Mutating a minibinder against the endoribonuclease HigB1

A tryptophan on a beta strand is the landmark of this site on HigB1, an endoribonuclease from Alphaproteobacteria. Around it lie neighbouring strands, a helix carrying a glutamate, and a loop with a histidine and two prolines. The starting design, a 73-residue minibinder, met this surface with its second and third helices.

Target sequence: MPWQVEILDETVLGELDAWPPKVRAALDKIIERIESLGLEALHPPFVKHLQGKLWEMRPGAAGNEGRALYVTVTGQRVVIVVAFMKKSQRTPKRWLDLALERAKGIA

Starting binder: MIEFKDMTKEEQKELLKEMRRVLKTLDEEPSKEKINEVGDYADYSYDLYMNGYISEEEYKTTRKLAIAYITNN

A model of the two together, with the target as the first chain:
């Protein structure tokens, strides 16, 4: 059964729509790789485990880096719950807290 | 405290084998610390692969097991 990548809701979609087009295209390539080859095909530095079920995709293009926080869910589902443009090497606590809060509604 | 680069080659190889063995074990209620440890080892295993200590298939197996462990716990 292949992995499927979901965007949680319209709020997260809006966060992604604010990204530069080439960074959004880099995310789309990561999603395509997951859906065609499986989640295990995504590796550092393009991904990093954060805590619990929470992981971080790191699409980058033209010197810009995005961050898409996701959770893994039973049934081979990846659900993107937060998206933002990187400003530091560490994911700020506010984004971690927001991701965990949004993830509470997922099965 | 010990970084991958600070390990001897024997320690690195033993870490690989231990990581795969642990990741094959399903705990019904693992601690939060254990889950986070598995995630760190999944990411770390890529470094072992890139430095030639494990094969691509060993790496992919390790990562697949880690993802399943985290997802199901």
């Amino acid at each position: 059964m292949p992995w499927q990548v979901e965007i949680l809701d319209e709020t997260v979609l809006g966060e992604l729509d604010a990204w530069p087009p080439k960074v959004r295209a880099a995310l789309d390539k990561i999603i395509e790789r997951i859906e065609s080859l499986g989640l295990e095909a995504l590796h550092p530095p393009f991904v990093k485990h954060l805590q619990g079920k929470l992981w971080e995709m790191r699409p980058g293009a033209a010197g810009n880096e995005g961050r898409a926080l996701y959770v893994t869910v039973t049934g081979q589902r990846v659900v993107i719950v937060v998206a933002f443009m990187k400003k530091s090497q560490r994911t700020p606590k506010r984004w971690l807290d927001l991701a965990l809060e949004r993830a509470k509604g997922i099965a | 405290m010990i970084e991958f680069k600070d390990m001897t080659k024997e320690e690195q190889k033993e870490l690989l084998k231990e990581m795969r063995r642990v990741l094959k074990t399903l705990d019904e209620e693992p601690s939060k610390e254990k889950i986070n440890e598995v995630g760190d080892y999944a990411d770390y295993s890529y470094d072992l692969y890139m430095n030639g200590y494990i094969s691509e298939e060993e790496y992919k197996t390790t990562r697949k097991l880690a993802i399943a462990y985290i997802t199901n716990n």

Every structure and outcome here was predicted by computer, and none was measured. Each step made one mutation in the baseline, meaning the best design up to that point. Mutated positions always belong to the binder.

The first step was G39E, in helix 2, where the glycine only grazed the target's His49. Following this mutation, the binder was predicted to bind far more weakly. It could no longer be placed on the target with confidence, possibly because the helix passed too close to leave room for a side chain.

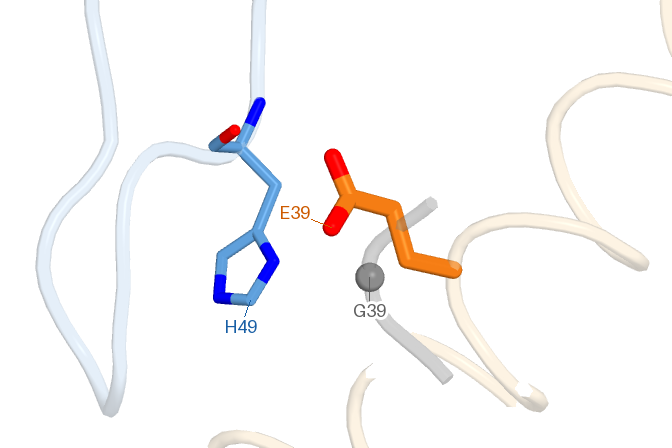
G39E beside target His49, with the old side chain in gray, the new one in orange and the target's residues in blue. Only one of the repeated predictions is pictured each time, with dashes for its possible hydrogen bonds; the text counts only contacts that most of the models share.

N36D changed a helix 2 asparagine that rested against the target's Gln51 and hydrogen bonded to the backbone of its Gly52. The computed outcome, compared with the baseline, was a wash, and Asn36 stayed. Aspartate kept both contacts, probably thanks to its similar shape, although binder Tyr46 lost its hydrogen bond to target His43.

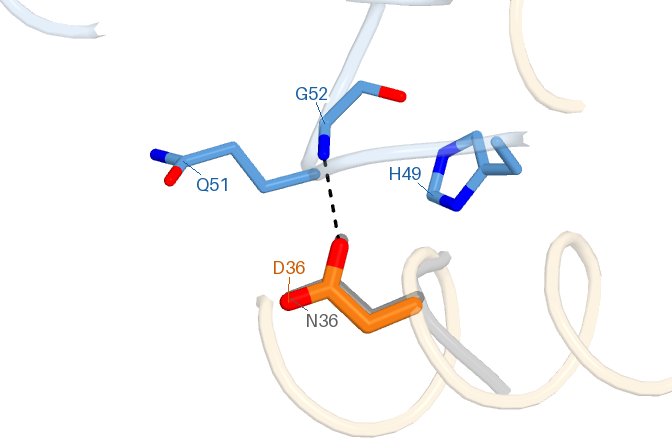
N36D with target His49, Gln51 and Gly52.

E29P replaced a loop glutamate that had no steady contact with the target. In the predictions it appeared to boost binding, and it became the baseline. Proline made no steady contact either, but binder Asp40 gained a hydrogen bond to target His49, while binder Ile67 lost touch with target Trp55. Proline restricts the backbone, so it may have steadied the loop leading into helix 2.

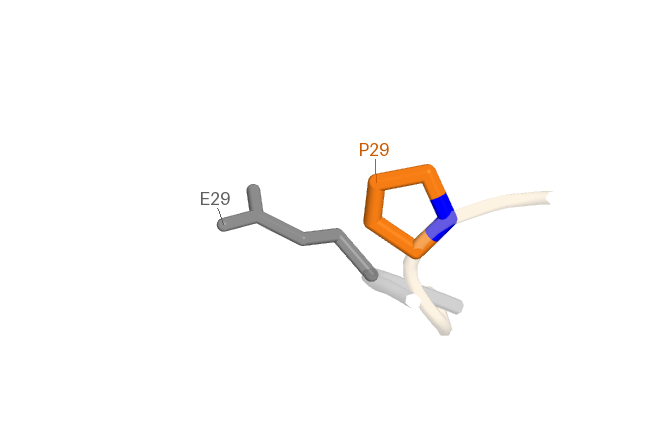
E29P, with no target residue near enough to draw.

R63S shortened a helix 3 arginine that lay against the target's Glu40 and hydrogen bonded to the backbone of its Leu42. Against the baseline, it lost heavily on predicted binding. Serine bonded to the Glu40 backbone instead. Binder Asp40 and Tyr46 lost their hydrogen bonds to the target's histidines, and a new salt bridge from binder Asp43 to target Lys48 did not compensate. Arginine's reach probably helped seat both helices.

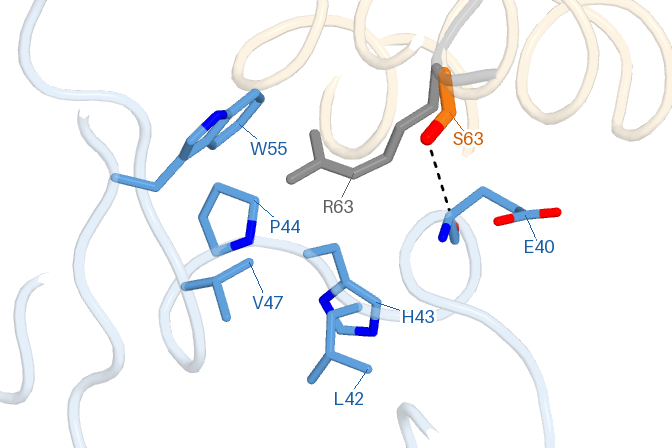
R63S with target residues including Glu40, Leu42 and His43.

D47Y put a tyrosine on helix 2 in place of an aspartate with no lasting target contact. It outperformed the baseline in modelled binding and was carried forward alongside E29P. The ring settled against target Pro44, and binder Ala42 and Ile67 gained contact with target Trp55, though binder Tyr46 lost its hydrogen bond. Aromatic rings pair well with proline, which plausibly explains the gain.

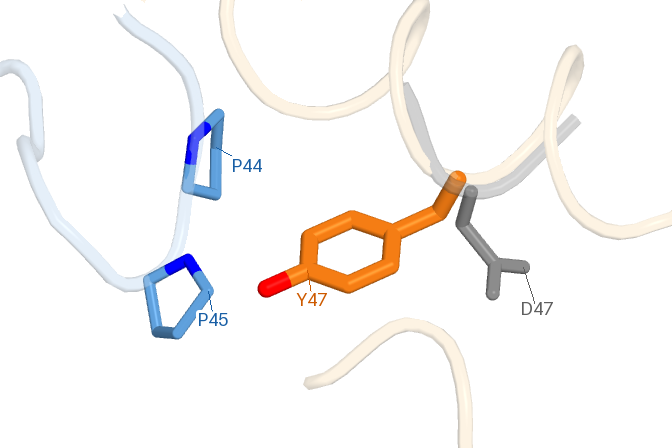
D47Y with target Pro44 and Pro45.

I70F enlarged a helix 3 isoleucine that touched the target's Lys53 and Trp55. With phenylalanine there, the binder was expected to bind more weakly. The ring kept those partners and also reached target His49, but binder Ala42 and Ile67 came away from Trp55. The added bulk may have propped the surfaces apart.

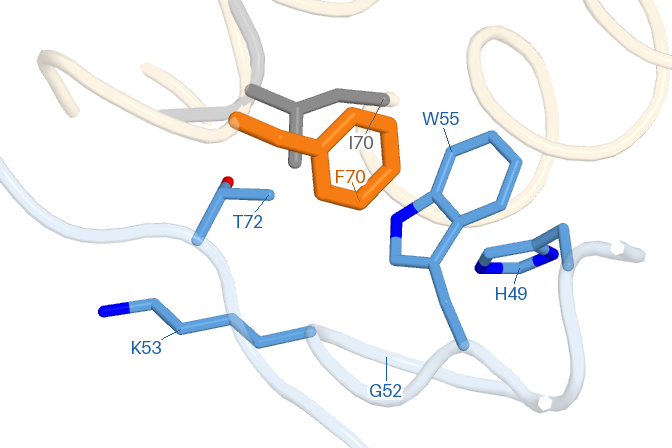
I70F with target residues including His49, Lys53 and Trp55.

T71F replaced a helix 3 threonine that hydrogen bonded to the target's Thr72, leaned on Thr72 and Val73, and made a backbone hydrogen bond to its Lys53. The predicted result was a large loss relative to the baseline. Phenylalanine added contact with target Thr74 but gave up the bond to Thr72, and binder Ile67 left target Trp3. The position seemed to suit a small side chain with a hydroxyl.

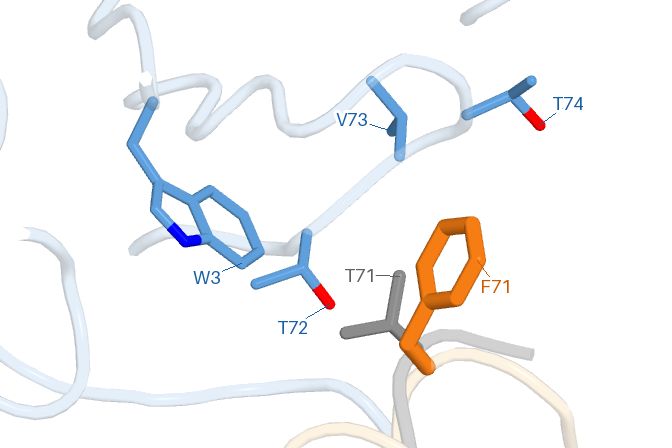
T71F with target Trp3, Thr72, Val73 and Thr74.

G39L put a hydrophobic side chain on the glycine next to target His49. By the calculations, it appeared to compromise binding severely. As with glutamate, no reliable bound arrangement emerged, which suggested a problem of size more than charge.

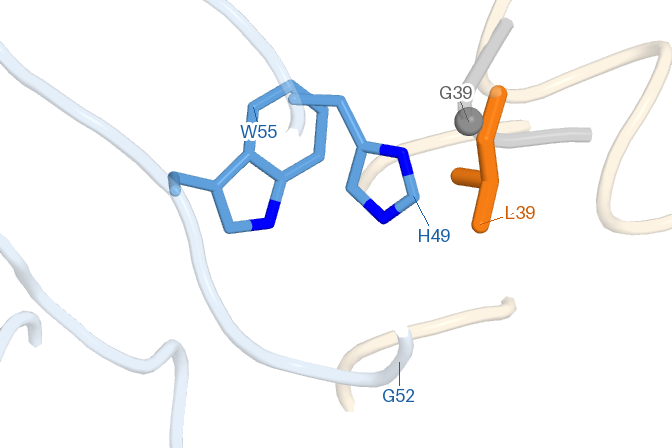
G39L with target His49, Gly52 and Trp55.

Y59H altered a helix 3 tyrosine that brushed the target's Glu40 and His43. Against the baseline, it likely tied on predicted binding, and it was not kept. Histidine just skimmed His43, while contacts elsewhere were both gained and lost. The position was probably too peripheral for this swap to matter.

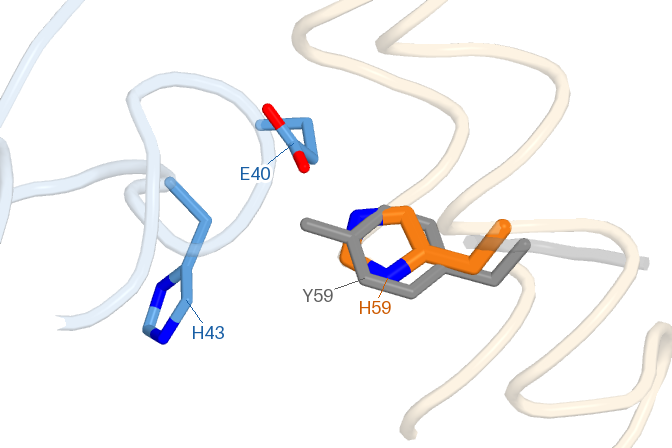
Y59H with target Glu40 and His43.

Y46T removed a helix 2 ring that lay across the target's His43 and Pro44. It fell far short of the baseline in computed binding. Threonine still touched both, but binder Ala42 lost contact with target Trp55. A short branched side chain presumably covered much less of this target loop than the flat ring had.

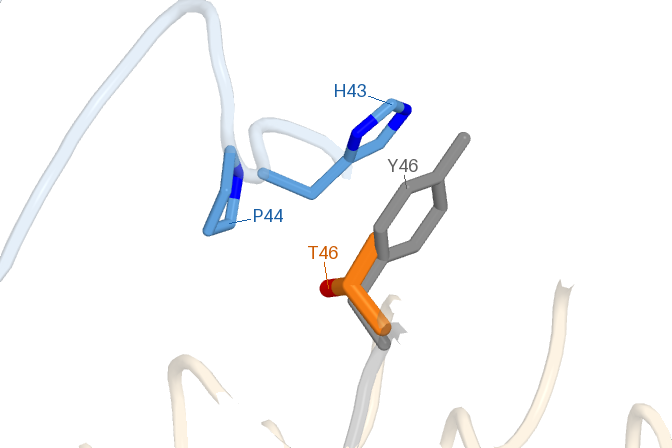
Y46T with target His43 and Pro44.

I67R introduced a charge on helix 3, where isoleucine nestled among the target's Trp3, Leu39, Glu40 and Trp55. Afterwards the binder was predicted to bind much more weakly. Arginine formed a salt bridge with Glu40 and hydrogen bonds to the target backbone at Leu39 and Leu42, but it lost Trp3, and binder Arg63 lost its own bond to Leu42. The polar contacts apparently could not repay the cost of a charge in a largely hydrophobic pocket.

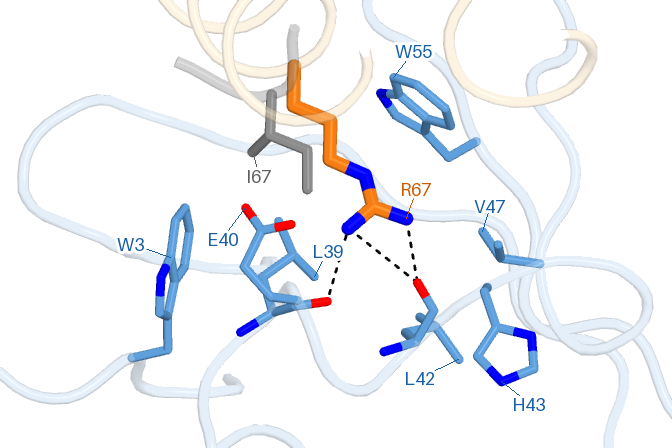
I67R with target residues including Trp3, Leu39, Glu40 and Trp55.

T71Q put a longer polar side chain in place of the threonine bonded to target Thr72. Compared with the baseline, the modelled outcome was a loss. Glutamine reached the target's Trp3, Thr74 and the backbone of Gln76, but left Thr72. As with phenylalanine, new contacts seemed a poor substitute for threonine's close fit and hydrogen bond.

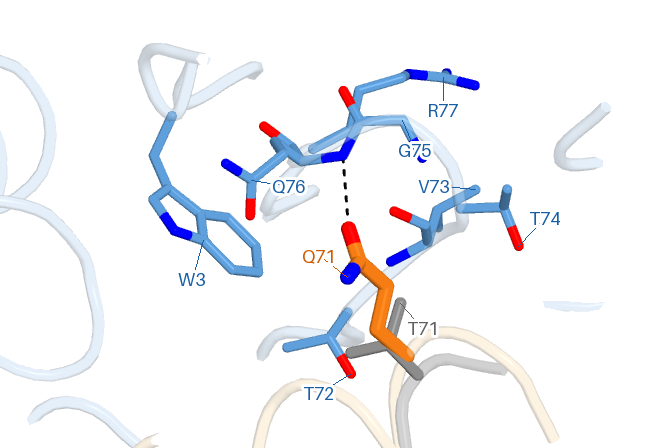
T71Q with target residues including Trp3, Thr72, Thr74 and Gln76.

D27A trimmed a loop aspartate that had no stable partner on the target. It appeared neutral in the predictions and was not carried forward. Alanine found no partner either, so this side chain probably mattered little to the interface.

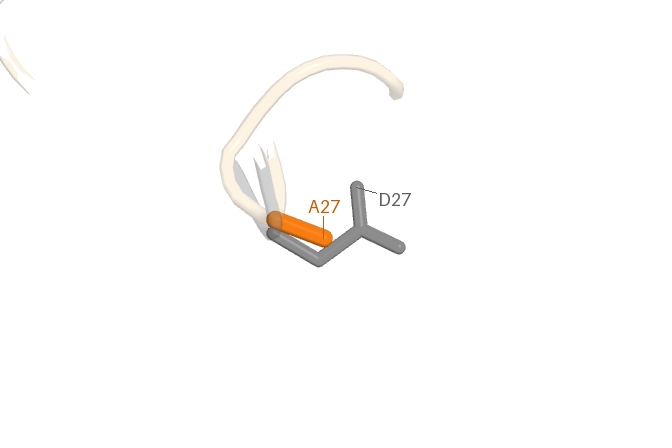
D27A, with no target residue close enough to show.

N72D changed an asparagine at the end of helix 3 that lightly touched target Thr74. It likely drew level with the baseline on predicted binding, so Asn72 remained. Aspartate gained a hydrogen bond to Thr74, but at the edge of an interface, competition from water may leave such a bond worth little.

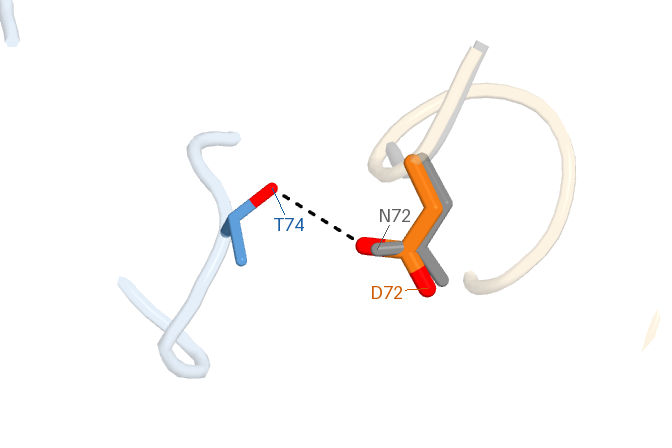
N72D with target Thr74.

Y46N swapped the tyrosine over the target's His43 and Pro44 for a small amide. It underperformed the baseline by a wide margin in modelled binding. Asparagine hydrogen bonded to His43, but both it and binder Tyr47 lost Pro44, and binder Ala42 left target Trp55. Together with Y46T, this suggested that the ring's broad surface counted for more than a hydrogen bond.

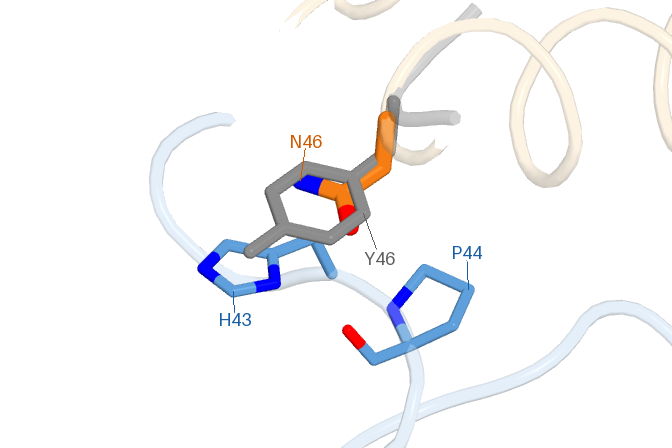
Y46N with target His43 and Pro44.

I70V took one carbon off the isoleucine lying against the target's Lys53 and Trp55. Following this mutation, the binder was predicted to bind more strongly, and Val70 joined the baseline. Valine kept Lys53 and no longer touched Trp55, so the contacts alone did not explain the gain. Given the result with phenylalanine, less bulk may have let helix 3 sit more comfortably.

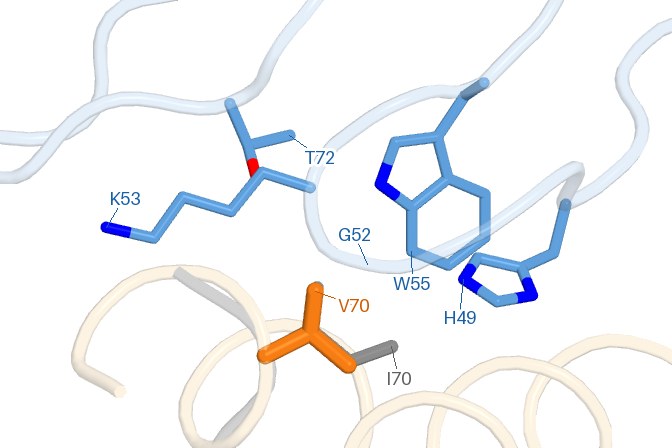
I70V with target residues including His49, Lys53 and Trp55.

D43T replaced a helix 2 aspartate that touched the target's Pro44, Lys48 and His49 and hydrogen bonded to the His49 backbone. The computed outcome against the baseline was a large loss. Threonine kept only Pro44, and the binder shifted on the target. The carboxylate, bonded to backbone near a lysine, had probably held the helix in register.

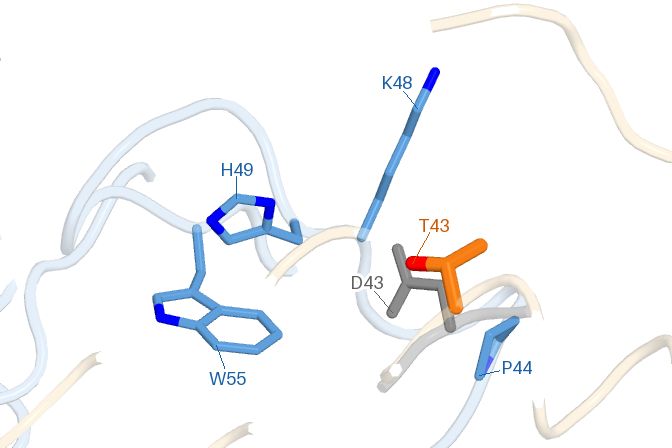
D43T with target Pro44, Lys48, His49 and Trp55.

K64Q removed the charge from a helix 3 lysine that scarcely reached target Glu40. Predicted binding appeared unchanged, and the baseline stood. Glutamine came to rest on Glu40 while binder Arg63 lost that contact, so the changes may have cancelled.

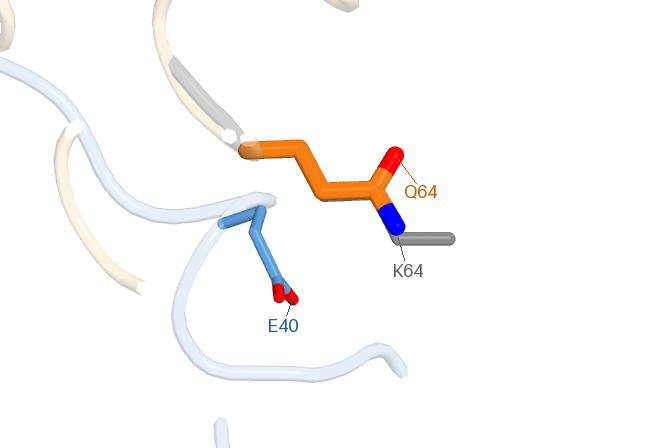
K64Q with target Glu40.

G39I placed a branched side chain where glycine lay just within reach of the target's His49 and Trp55. Against the baseline, it lost badly on predicted binding. Isoleucine pressed on His49, while binder Glu3, Ile35 and Asn36 lost contacts with target Lys48, Gly52 and Gln51 respectively. It probably wedged helix 2 away, consistent with the crowding inferred for glutamate and leucine.

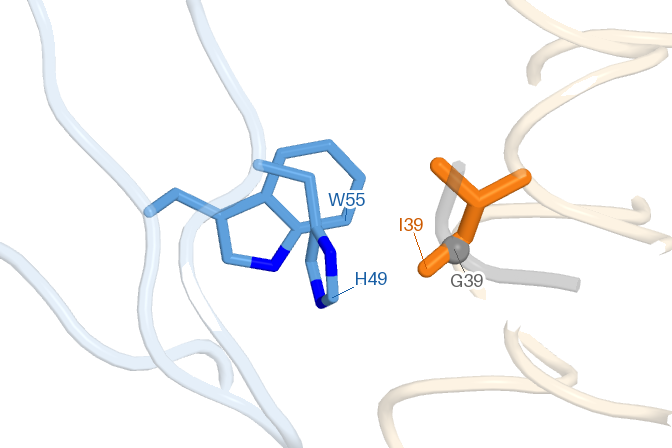
G39I with target His49 and Trp55.

The best design overall carried E29P, D47Y and I70V. It ranked far above the start in predicted binding, and its interface was modelled with confidence.

Final binder: MIEFKDMTKEEQKELLKEMRRVLKTLDEPPSKEKINEVGDYADYSYYLYMNGYISEEEYKTTRKLAIAYVTNN

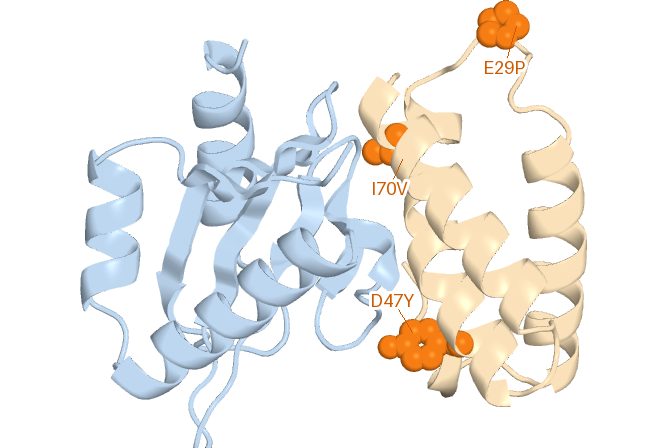
The final complex, with the target in pale blue, the binder in pale orange and the side chains that differ from the start as orange spheres.

For this target, the predictions favor a helix 2 that lies close against the surface, with glycine at binder position 39 and aspartate at 43 to bond with the backbone of target His49. They favor aromatic rings, here tyrosines, at 46 and 47 to cover the target's His43 and Pro44. On helix 3 they favor arginine at 63 to reach the backbone of target Leu42, a hydrophobic isoleucine at 67 against target Trp3 and Trp55, a compact valine at 70, and threonine at 71 to bond with target Thr72. Away from the interface, they prefer proline to glutamate at loop position 29.

Binder positions 27, 36, 59, 64 and 72 each tolerated the one mutation tried. The changes the predictions argue against are added bulk at 39, 70 or 71, a positive charge at 67, and small polar replacements for Asp43, Tyr46 or Arg63, even when the replacement brings a new hydrogen bond.